# Minibinder substitutions against a Bacteroidales WG repeat-containing protein

Target sequence: MKNLTLFQNPTTYKFGFKDEEGNVVIDAVYDSCMEFSEGLAACSVDAKWGFIDESGKRVIAFDYFRVGSFRHGVAAINRNNSWGYIDRDGKYVIKPVYSLANDFRRDGDGNINAIVAKPDGCEMREYVIDGDGKVIDKL

Starting minibinder, 77 residues: SNITRIEFSFYRFLRIDKETGQIVLGPLLYQEVLVDKPGLTIEEIKEYVAKGREIAKKIKKELGLPKDSAILVNIIE

Co-folded model of the target and the binder:
Amino acid sequence: MKNLTLFQNPTTYKFGFKDEEGNVVIDAVYDSCMEFSEGLAACSVDAKWGFIDESGKRVIAFDYFRVGSFRHGVAAINRNNSWGYIDRDGKYVIKPVYSLANDFRRDGDGNINAIVAKPDGCEMREYVIDGDGKVIDKL
Amino acid sequence: SNITRIEFSFYRFLRIDKETGQIVLGPLLYQEVLVDKPGLTIEEIKEYVAKGREIAKKIKKELGLPKDSAILVNIIE
């Protein structure tokens, strides 16, 4: 696994990735990028987000309005102003239905979950979902 | 991140745009941080959220905020 770091071309302001020796591995062609997480990096072109692997291959199509990072094998994605989650193959774990979505995380008991929200009347209601997308608690 | 920040905010309104499904919030009226630390369990988060809702009811009354103002409990990680 390469240890790639984000860099910005000082002339074009586009983003790419270099190895530990400073060699460009992924050319600076992206409007925005996040750091690699679990072997995938979120990048954008023309305000559309997707994911590339460490060789620079687009493994998840640049079709999302916004994305989170991969954590515990899933990433939050925003399509049509709603949040859902995808796996590493771009397959929905949860179709877009939430108004807010955090990245998955390990809670204080060691369990993998994410906190999501959607409106309920005049309030925003939060839910806890597990790695399979099942609602396991209502906050 | 393993840091959890829980805050509550009052907005003048919360609406769903019928055409786009987008959340539209009015101006921020009040905000308070309840907790900002790592390693919270879900049960602890539930306790902070419940406390935040109780405090928010009191503040809404004390400040005379509109009955239809929206509370948002933000859980940021």

The target was a WG repeat-containing protein from a Bacteroidales bacterium. The site lay mainly on its C-terminal strands and loops, where nonpolar Ile115, Met124, Val128 and Leu139 mixed with charged Arg105, Glu126 and Asp137. The binder faced it with three strands, a loop and a helix.

All structures and binding effects here were computed, and none was measured. Each round was compared with the parent sequence, meaning the best design up to that point.

## The first strand and the helix

Round 1 made I16T in the binder's first strand, where Ile16 had packed against target Pro119. The variant was predicted to bind on par with the parent sequence. The smaller, more polar threonine made no steady contact, suggesting that the original packing contributed little.

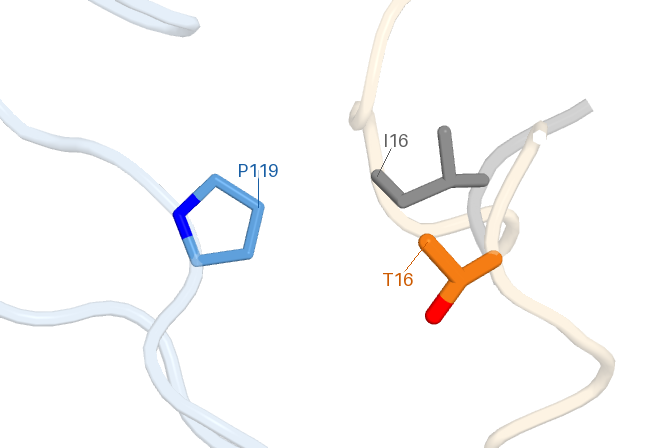
I16T beside target Pro119, with the old side chain gray, the new one orange and target residues blue, as in all close-ups. Here and below, any dashes link polar atoms that lie close in one sampled model; the text goes by what most predictions agree on, which may be fewer bonds.

Round 2 combined I16T with V49I, at a helix position where valine had only grazed target Leu139. Predicted binding did not change. Thr16 again lost Pro119, while the extra carbon of Ile49 let it pack against Leu139, with no net benefit in this setting.

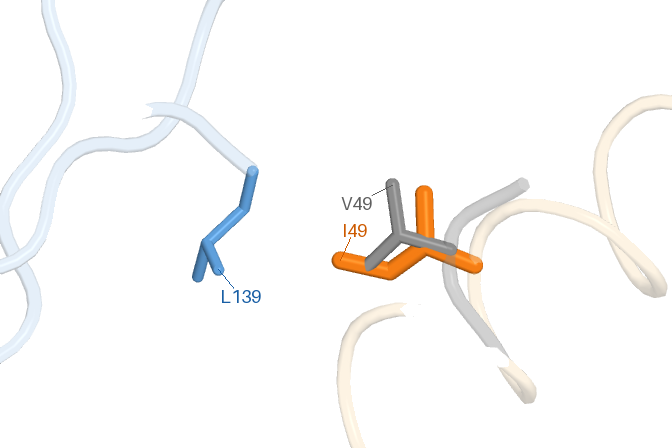
V49I near target Leu139.

## The loop and helix along the target's C-terminal end

Round 3 made L40I, K46I and D68L. Leu40 had shared a backbone hydrogen bond with target Gly108, and Asp68 had brushed target Cys122. Lys46 had packed on target Asp137 and Leu139 and formed a salt bridge with the aspartate. The predicted effect was severely detrimental, and the variant could not be placed reliably on the target. Losing the salt bridge was a plausible cause, but was not tested alone.

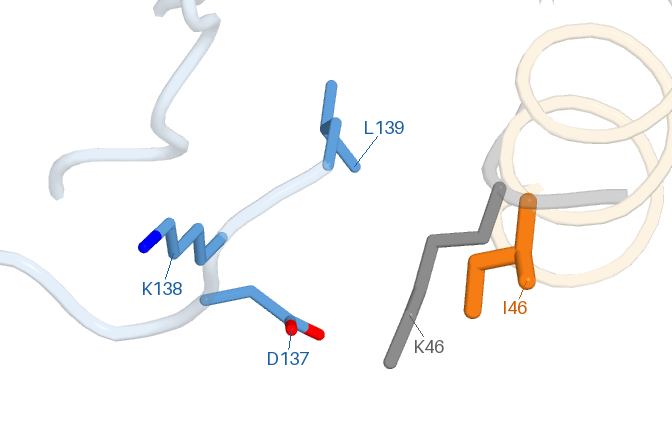
K46I, with the variant laid onto the earlier pose, near target Asp137, Lys138 and Leu139.

Round 4 made L40Y, A70P and E77R. Leu40 had bonded to target Gly108, Ala70 had grazed target Cys122, and Glu77 had formed a salt bridge with target Arg105. The modelled complex was about as stable as before. Tyr40 kept its bond and added a backbone bond to Arg105, Pro70 still grazed Cys122, and Arg77 only skimmed target Asn102. New bonding along the loop may have offset the lost charge pair.

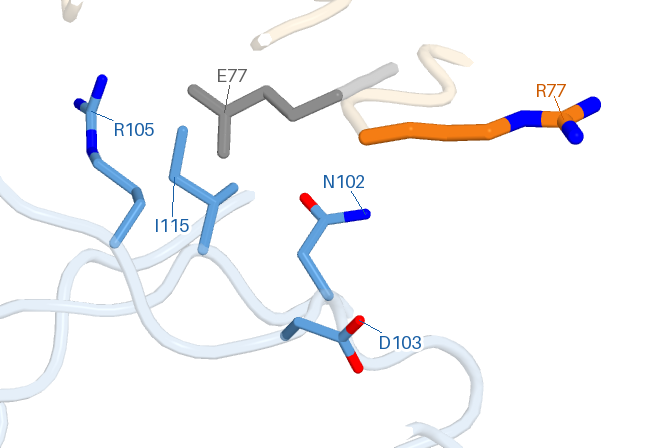
E77R near target Asn102, Arg105 and Ile115.

Round 5 made I42V and K46Q in the helix. Ile42 had packed on target Val128 and Asp137, and Lys46 had paired with that aspartate. Weaker binding was predicted, with no dependable pose. Valine offered less nonpolar surface and glutamine no charge, so either could have been responsible, although both variants lacking Lys46 had now lost their pose.

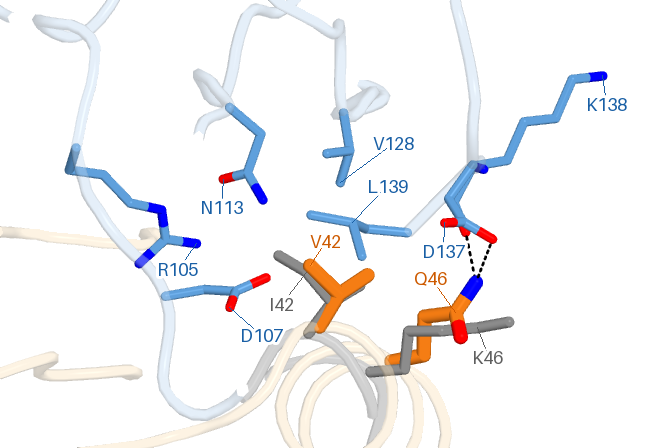
I42V and K46Q near target Val128, Asp137 and Leu139.

## The binder's sheet

Round 6 made I23L, L34I and G64N. Only Ile23, in the second strand, had held steady contacts, packing on target Ser99 and Met124. The predicted change in binding was negligible. Leu23 lightly touched target Leu100 and Met124, and the other two stayed clear, so close packing at position 23 seemed dispensable.

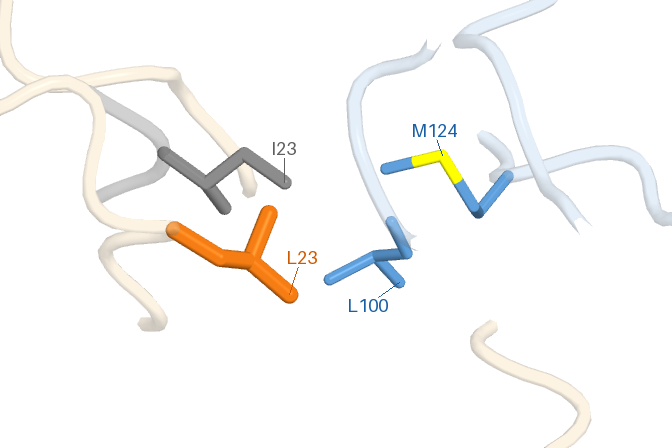
I23L, with the old binder laid onto the new pose, near target Leu100 and Met124.

Round 7 made A70S in the third strand, where alanine had just reached target Cys122. The effect on predicted binding was neutral. Serine found no steady partner for its hydroxyl, and little contact had been there to lose.

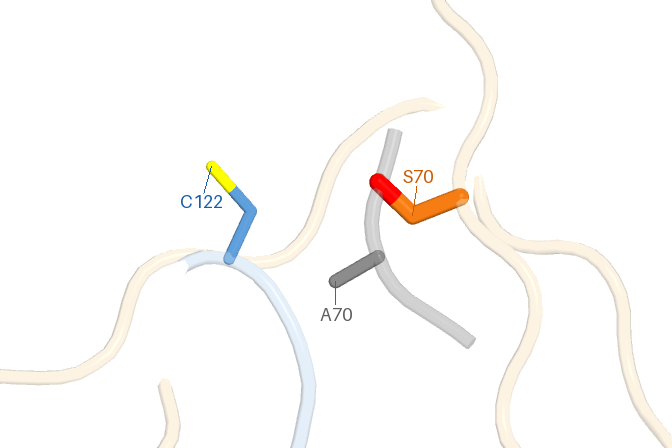
A70S near target Cys122.

Round 8 made I75V. Ile75 had packed on target Ile115 and Glu126, and its backbone had bonded to target Asn102. The modelled stability of the complex stayed much the same. Val75 kept these contacts and added a backbone bond to Glu126, so the smaller branched side chain apparently sufficed.

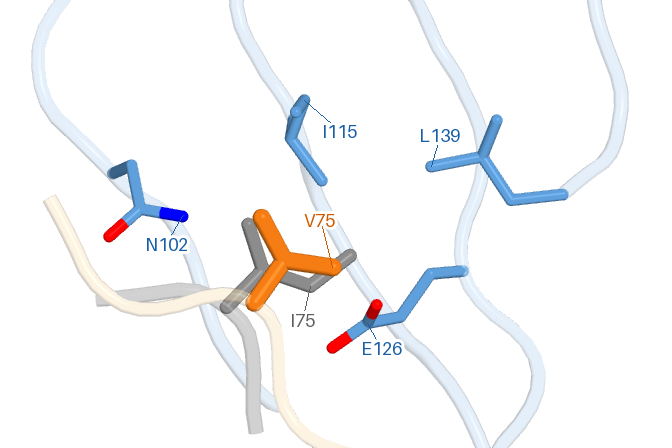
I75V near target Asn102, Ile115 and Glu126.

Round 9 made I16T, Q31G and A70S. Ile16 had packed on target Pro119, Gln31 had lacked a steady partner, and Ala70 had grazed target Cys122. Stronger binding was predicted, and this variant became the parent sequence, carrying all three substitutions forward.

Thr16 and Gly31 made no steady contacts and Ser70 only brushed target Glu123, but the pose shifted. Binder Tyr11 now packed on target Met124 and bonded to its backbone, binder Phe13 packed on Cys122, and binder Arg53 was no longer close to the like charge of target Arg125. The gain probably came from this reseating. I16T and A70S had each been neutral alone and Q31G was never isolated, so none could take the credit.

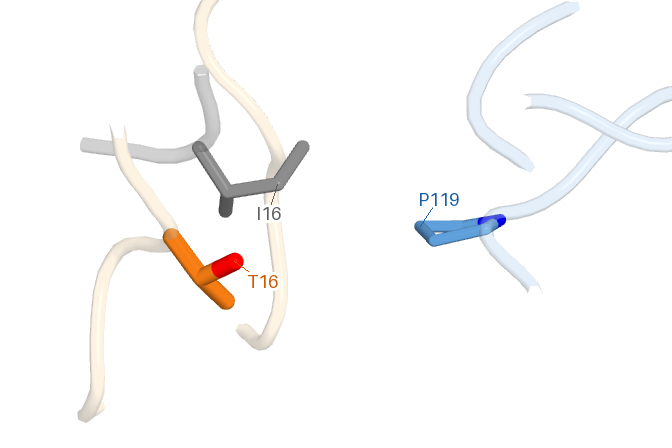
I16T near target Pro119.

Round 10 made I23Y and E77L. Ile23 had packed on target Pro119 and Met124, and Glu77 had paired with target Arg105. Predicted binding decreased. Tyr23 spread across Pro119, Cys122, Glu123 and Met124 and bonded to the backbone of target Gly121, but binder Tyr11 and Phe13 lost their packing. Leu77 lay against Arg105 without a salt bridge. The large ring may have displaced useful neighbours, or the missing charge may have mattered.

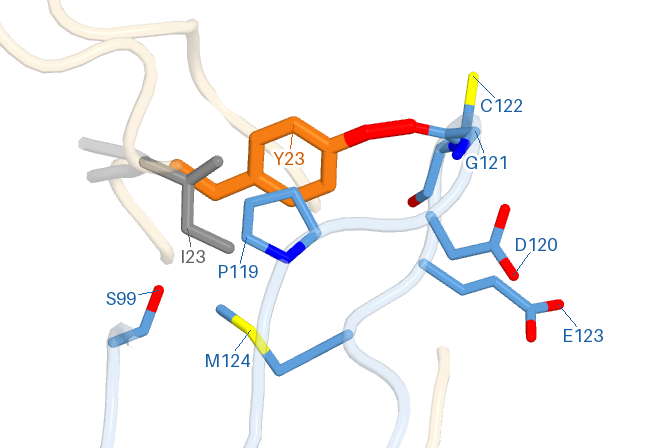
I23Y near target Pro119, Gly121, Cys122, Glu123 and Met124.

Round 11 made Q22P, R53K and L72V. Gln22 had hydrogen-bonded to target Asn81. Arg53 had paired with target Glu126 and bonded to the backbone of target Leu139, while Leu72 had packed on target Leu100, Met124 and Glu126. The predicted effect was detrimental. Pro22 made only glancing contacts, Lys53 kept the salt bridge but lost Leu139, and Val72 no longer reached Glu126. Any of these losses could have contributed. Arginine's broad guanidinium group can serve two partners more readily than lysine's amine.

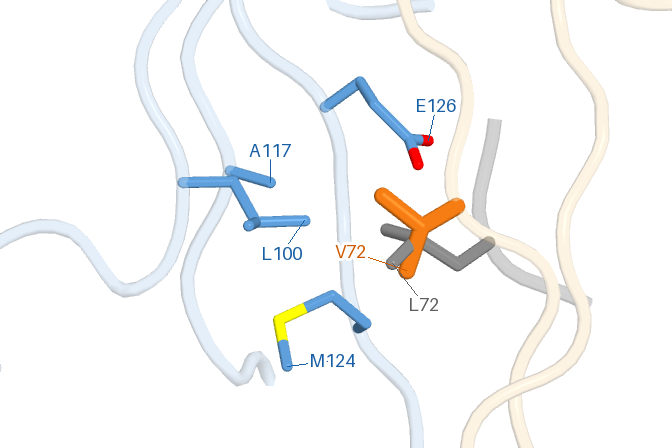
L72V near target Leu100, Ala117, Met124 and Glu126.

Round 12 made Q22L, L72P and E77Q. Gln22 had bonded to target Asn81, Leu72 had lain across target Leu100, Met124 and Glu126, and Glu77 had paired with target Arg105. The modelled complex was greatly destabilized. Leu22 had no steady partner, Pro72 scarcely reached Glu126, and Gln77 kept a hydrogen bond to Arg105. Proline was a likely, though unproven, cause, since it gave up leucine's packing and fits poorly within a strand.

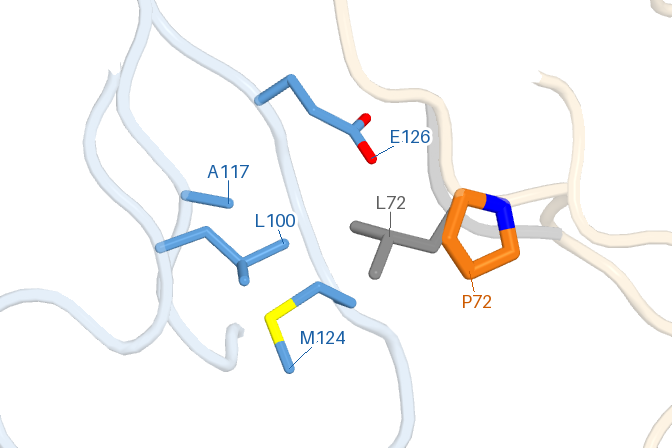
L72P near target Leu100, Ala117, Met124 and Glu126.

## Polar positions around the rim

Round 13 made E43K in the helix, where Glu43 had sat near the like charge of target Asp137. Binding was predicted to match that of the parent sequence. Lys43 formed no steady contact, suggesting that this position was too peripheral for its charge to matter.

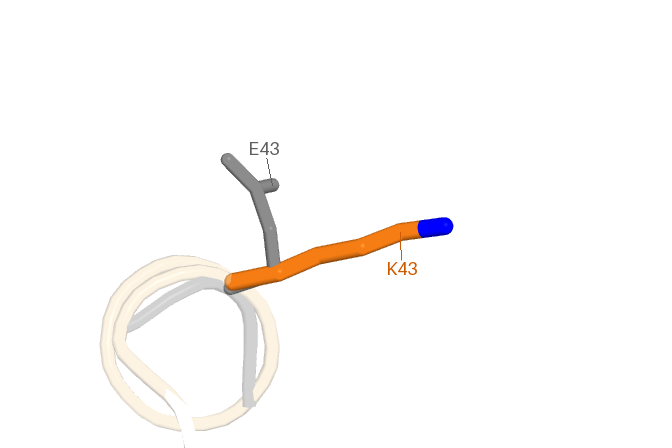
E43K, with no target residue close enough to be drawn.

Round 14 made Q22W and E77R, replacing the partners of target Asn81 and Arg105, respectively. Predicted binding fell. Trp22 packed on target Pro119 and Cys122, while binder Tyr11 and Phe13 lost their earlier contacts. Arg77 lay near target Arg71 and Arg105. Repulsion may have contributed, but E77R had been tolerated in round 4, so the bulky tryptophan was also a candidate.

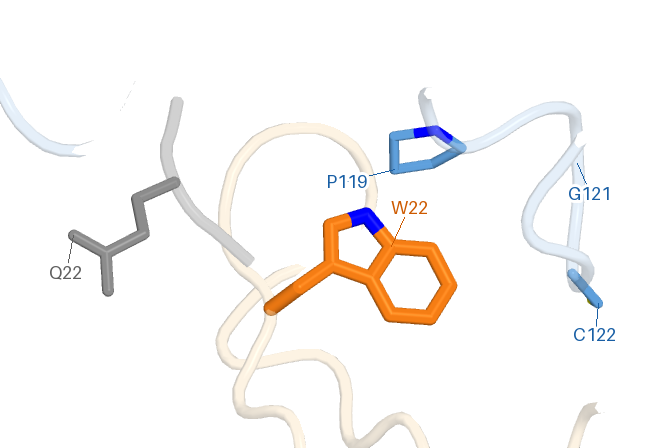
Q22W, with the old binder laid onto the new pose, near target Pro119, Gly121 and Cys122.

Round 15 made Q22K and I75V. Gln22 had bonded to target Asn81, and Ile75 had packed on target Ile115 and bonded through its backbone to target Asn102. The predicted effect was favorable, and both substitutions entered the parent sequence.

Lys22 had no steady contact, and Val75 kept only the backbone bond. Binder Tyr30 gained packing on target Leu100, while Tyr11 and Phe13 lost their contacts with target Met124 and Cys122, which were evidently not essential. The substituted residues' own contacts did not explain the gain. I75V had been neutral on the starting design, and Q22K was never tried alone.

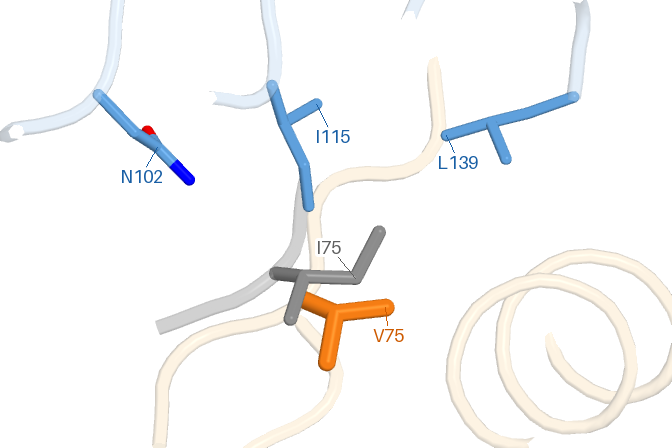
I75V near target Asn102, Ile115 and Leu139.

## The loop, sheet and helix across the site

Round 16 made L40P in the loop, where the backbone of Leu40 had bonded to target Arg105 and Gly108. The substitution was predicted to destabilize the complex greatly. Pro40 kept both bonds, but binder Tyr30 and Asn74 came away from target Leu100, and Leu72 from target Glu126. Since tyrosine had been tolerated here, proline's constrained backbone may have altered how the sheet was seated.

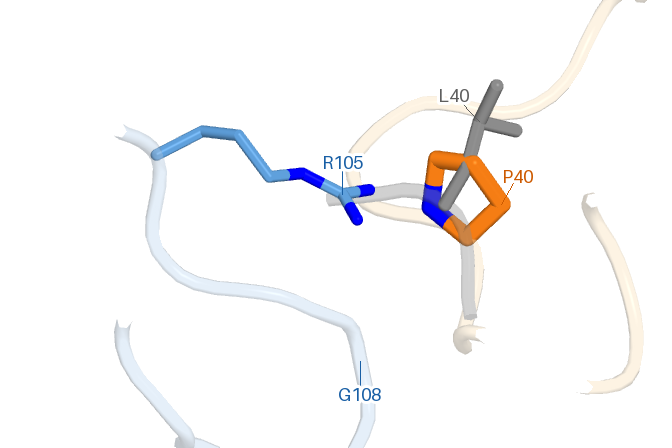
L40P near target Arg105 and Gly108.

Round 17 made S70V, where serine had lightly touched target Cys122, Glu123 and Met124. Much weaker binding was predicted. Val70 packed on Met124, but binder Tyr30 lost target Leu100. Alanine, serine and proline had all been tolerated earlier, so valine's branching next to the backbone, more than its nonpolar character, may have been the problem.

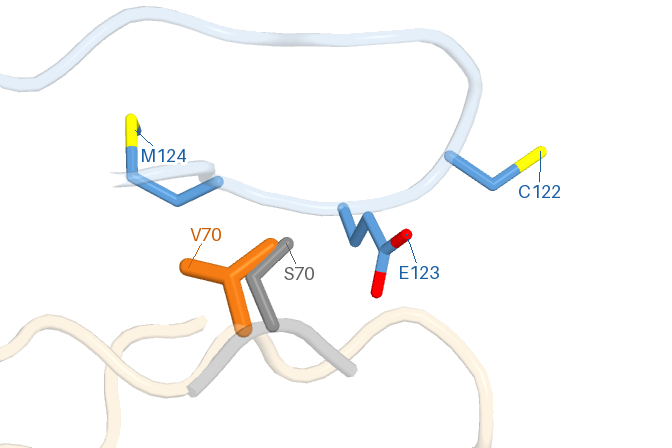
S70V near target Cys122, Glu123 and Met124.

Round 18 made V49I, where valine had by now been packing on target Leu139. Predicted binding increased, and the variant became the parent sequence. Ile49 kept that packing, binder Thr16 gained a backbone bond with target Gly121, and binder Ser70 bonded to target Glu123. A fuller fit against Leu139 may have settled the wider interface. The neutral result in round 2 suggested that this benefit depended on the surrounding sequence and pose.

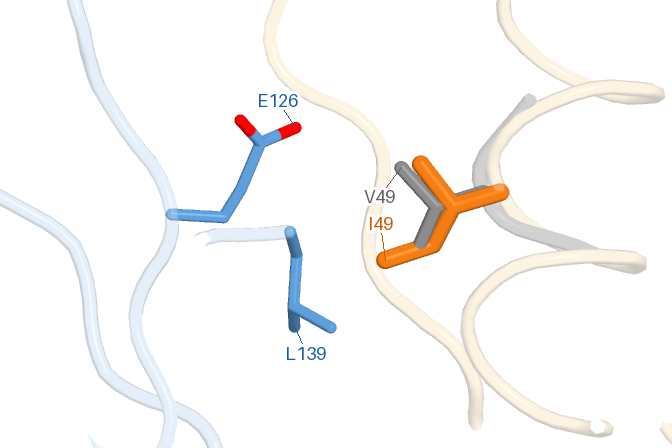
V49I near target Glu126 and Leu139.

Round 19 made L14I, R15M and G39T. Leu14 had grazed target Pro119, Arg15 had packed on target Cys122 and bonded to its backbone, and Gly39 had shared a backbone bond with target Gly108. The predicted effect was strongly detrimental. Ile14 and Met15 made no steady contacts, and binder Phe13 and Thr16 lost contacts too. Thr39 bonded to the backbone of target Arg106 instead of Gly108. Loosening at both ends of the interface probably explained the decline, though the substitutions were not separated.

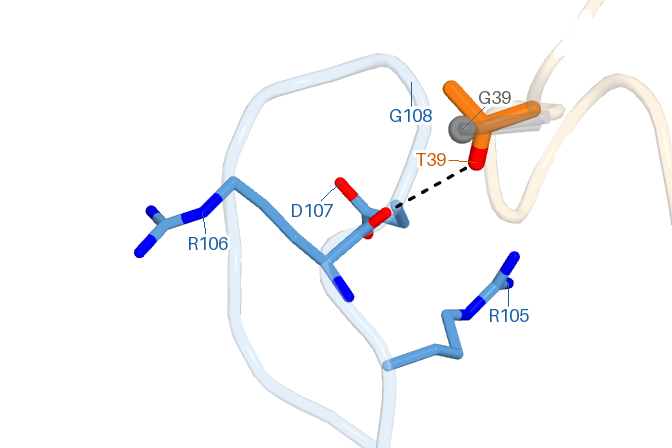
G39T near target Arg105, Arg106, Asp107 and Gly108.

## What the target wanted from a binder

The best design came from round 18 and carried I16T, Q22K, Q31G, V49I, A70S and I75V. Its interface was modelled with confidence, and its predicted binding was far better than that of the start.

Final sequence: SNITRIEFSFYRFLRTDKETGKIVLGPLLYGEVLVDKPGLTIEEIKEYIAKGREIAKKIKKELGLPKDSSILVNVIE

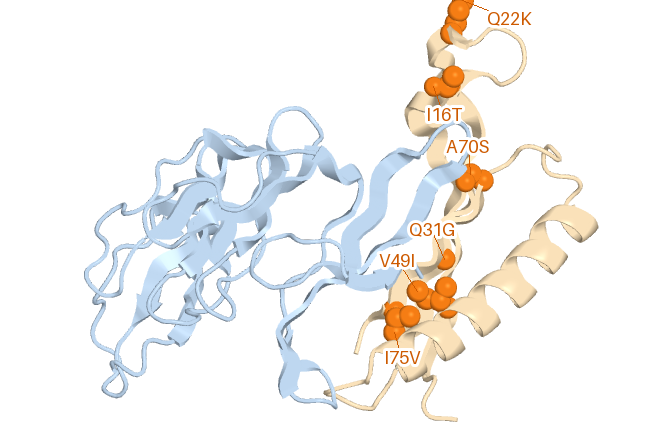
The final complex, with the target pale blue, the binder pale orange and side chains that differ from the start as orange spheres.

The predictions favored two nonpolar patches. On the binder's helix, branched Ile42, Ile45 and Ile49 together covered target Val128, Ile115 and Leu139. On its sheet, Leu72 spanned target Leu100, Ala117, Met124 and Glu126, supported by aromatic Phe13 and Tyr30 and by Leu28.

They also favored complementary charges: binder Lys46 against target Asp137, Arg53 against Glu126 and, less certainly, Glu77 against Arg105. Hydrogen bonds tied binder Gly39 and Leu40 to target Gly108, and binder Arg15 and Thr16 to target Cys122 and Gly121. Position 70 suited a small residue, with serine able to bond to target Glu123.

The clearest things to avoid were proline at binder position 40 and valine at 70, each strongly unfavorable alone in the predictions. Combined substitutions also argued, less directly, against removing the charge at 46, shortening Leu72 or replacing it with proline, placing large aromatics at 22 or 23, and disturbing Arg15 and Gly39. Extra contact at one position did not reliably help when contacts elsewhere were lost.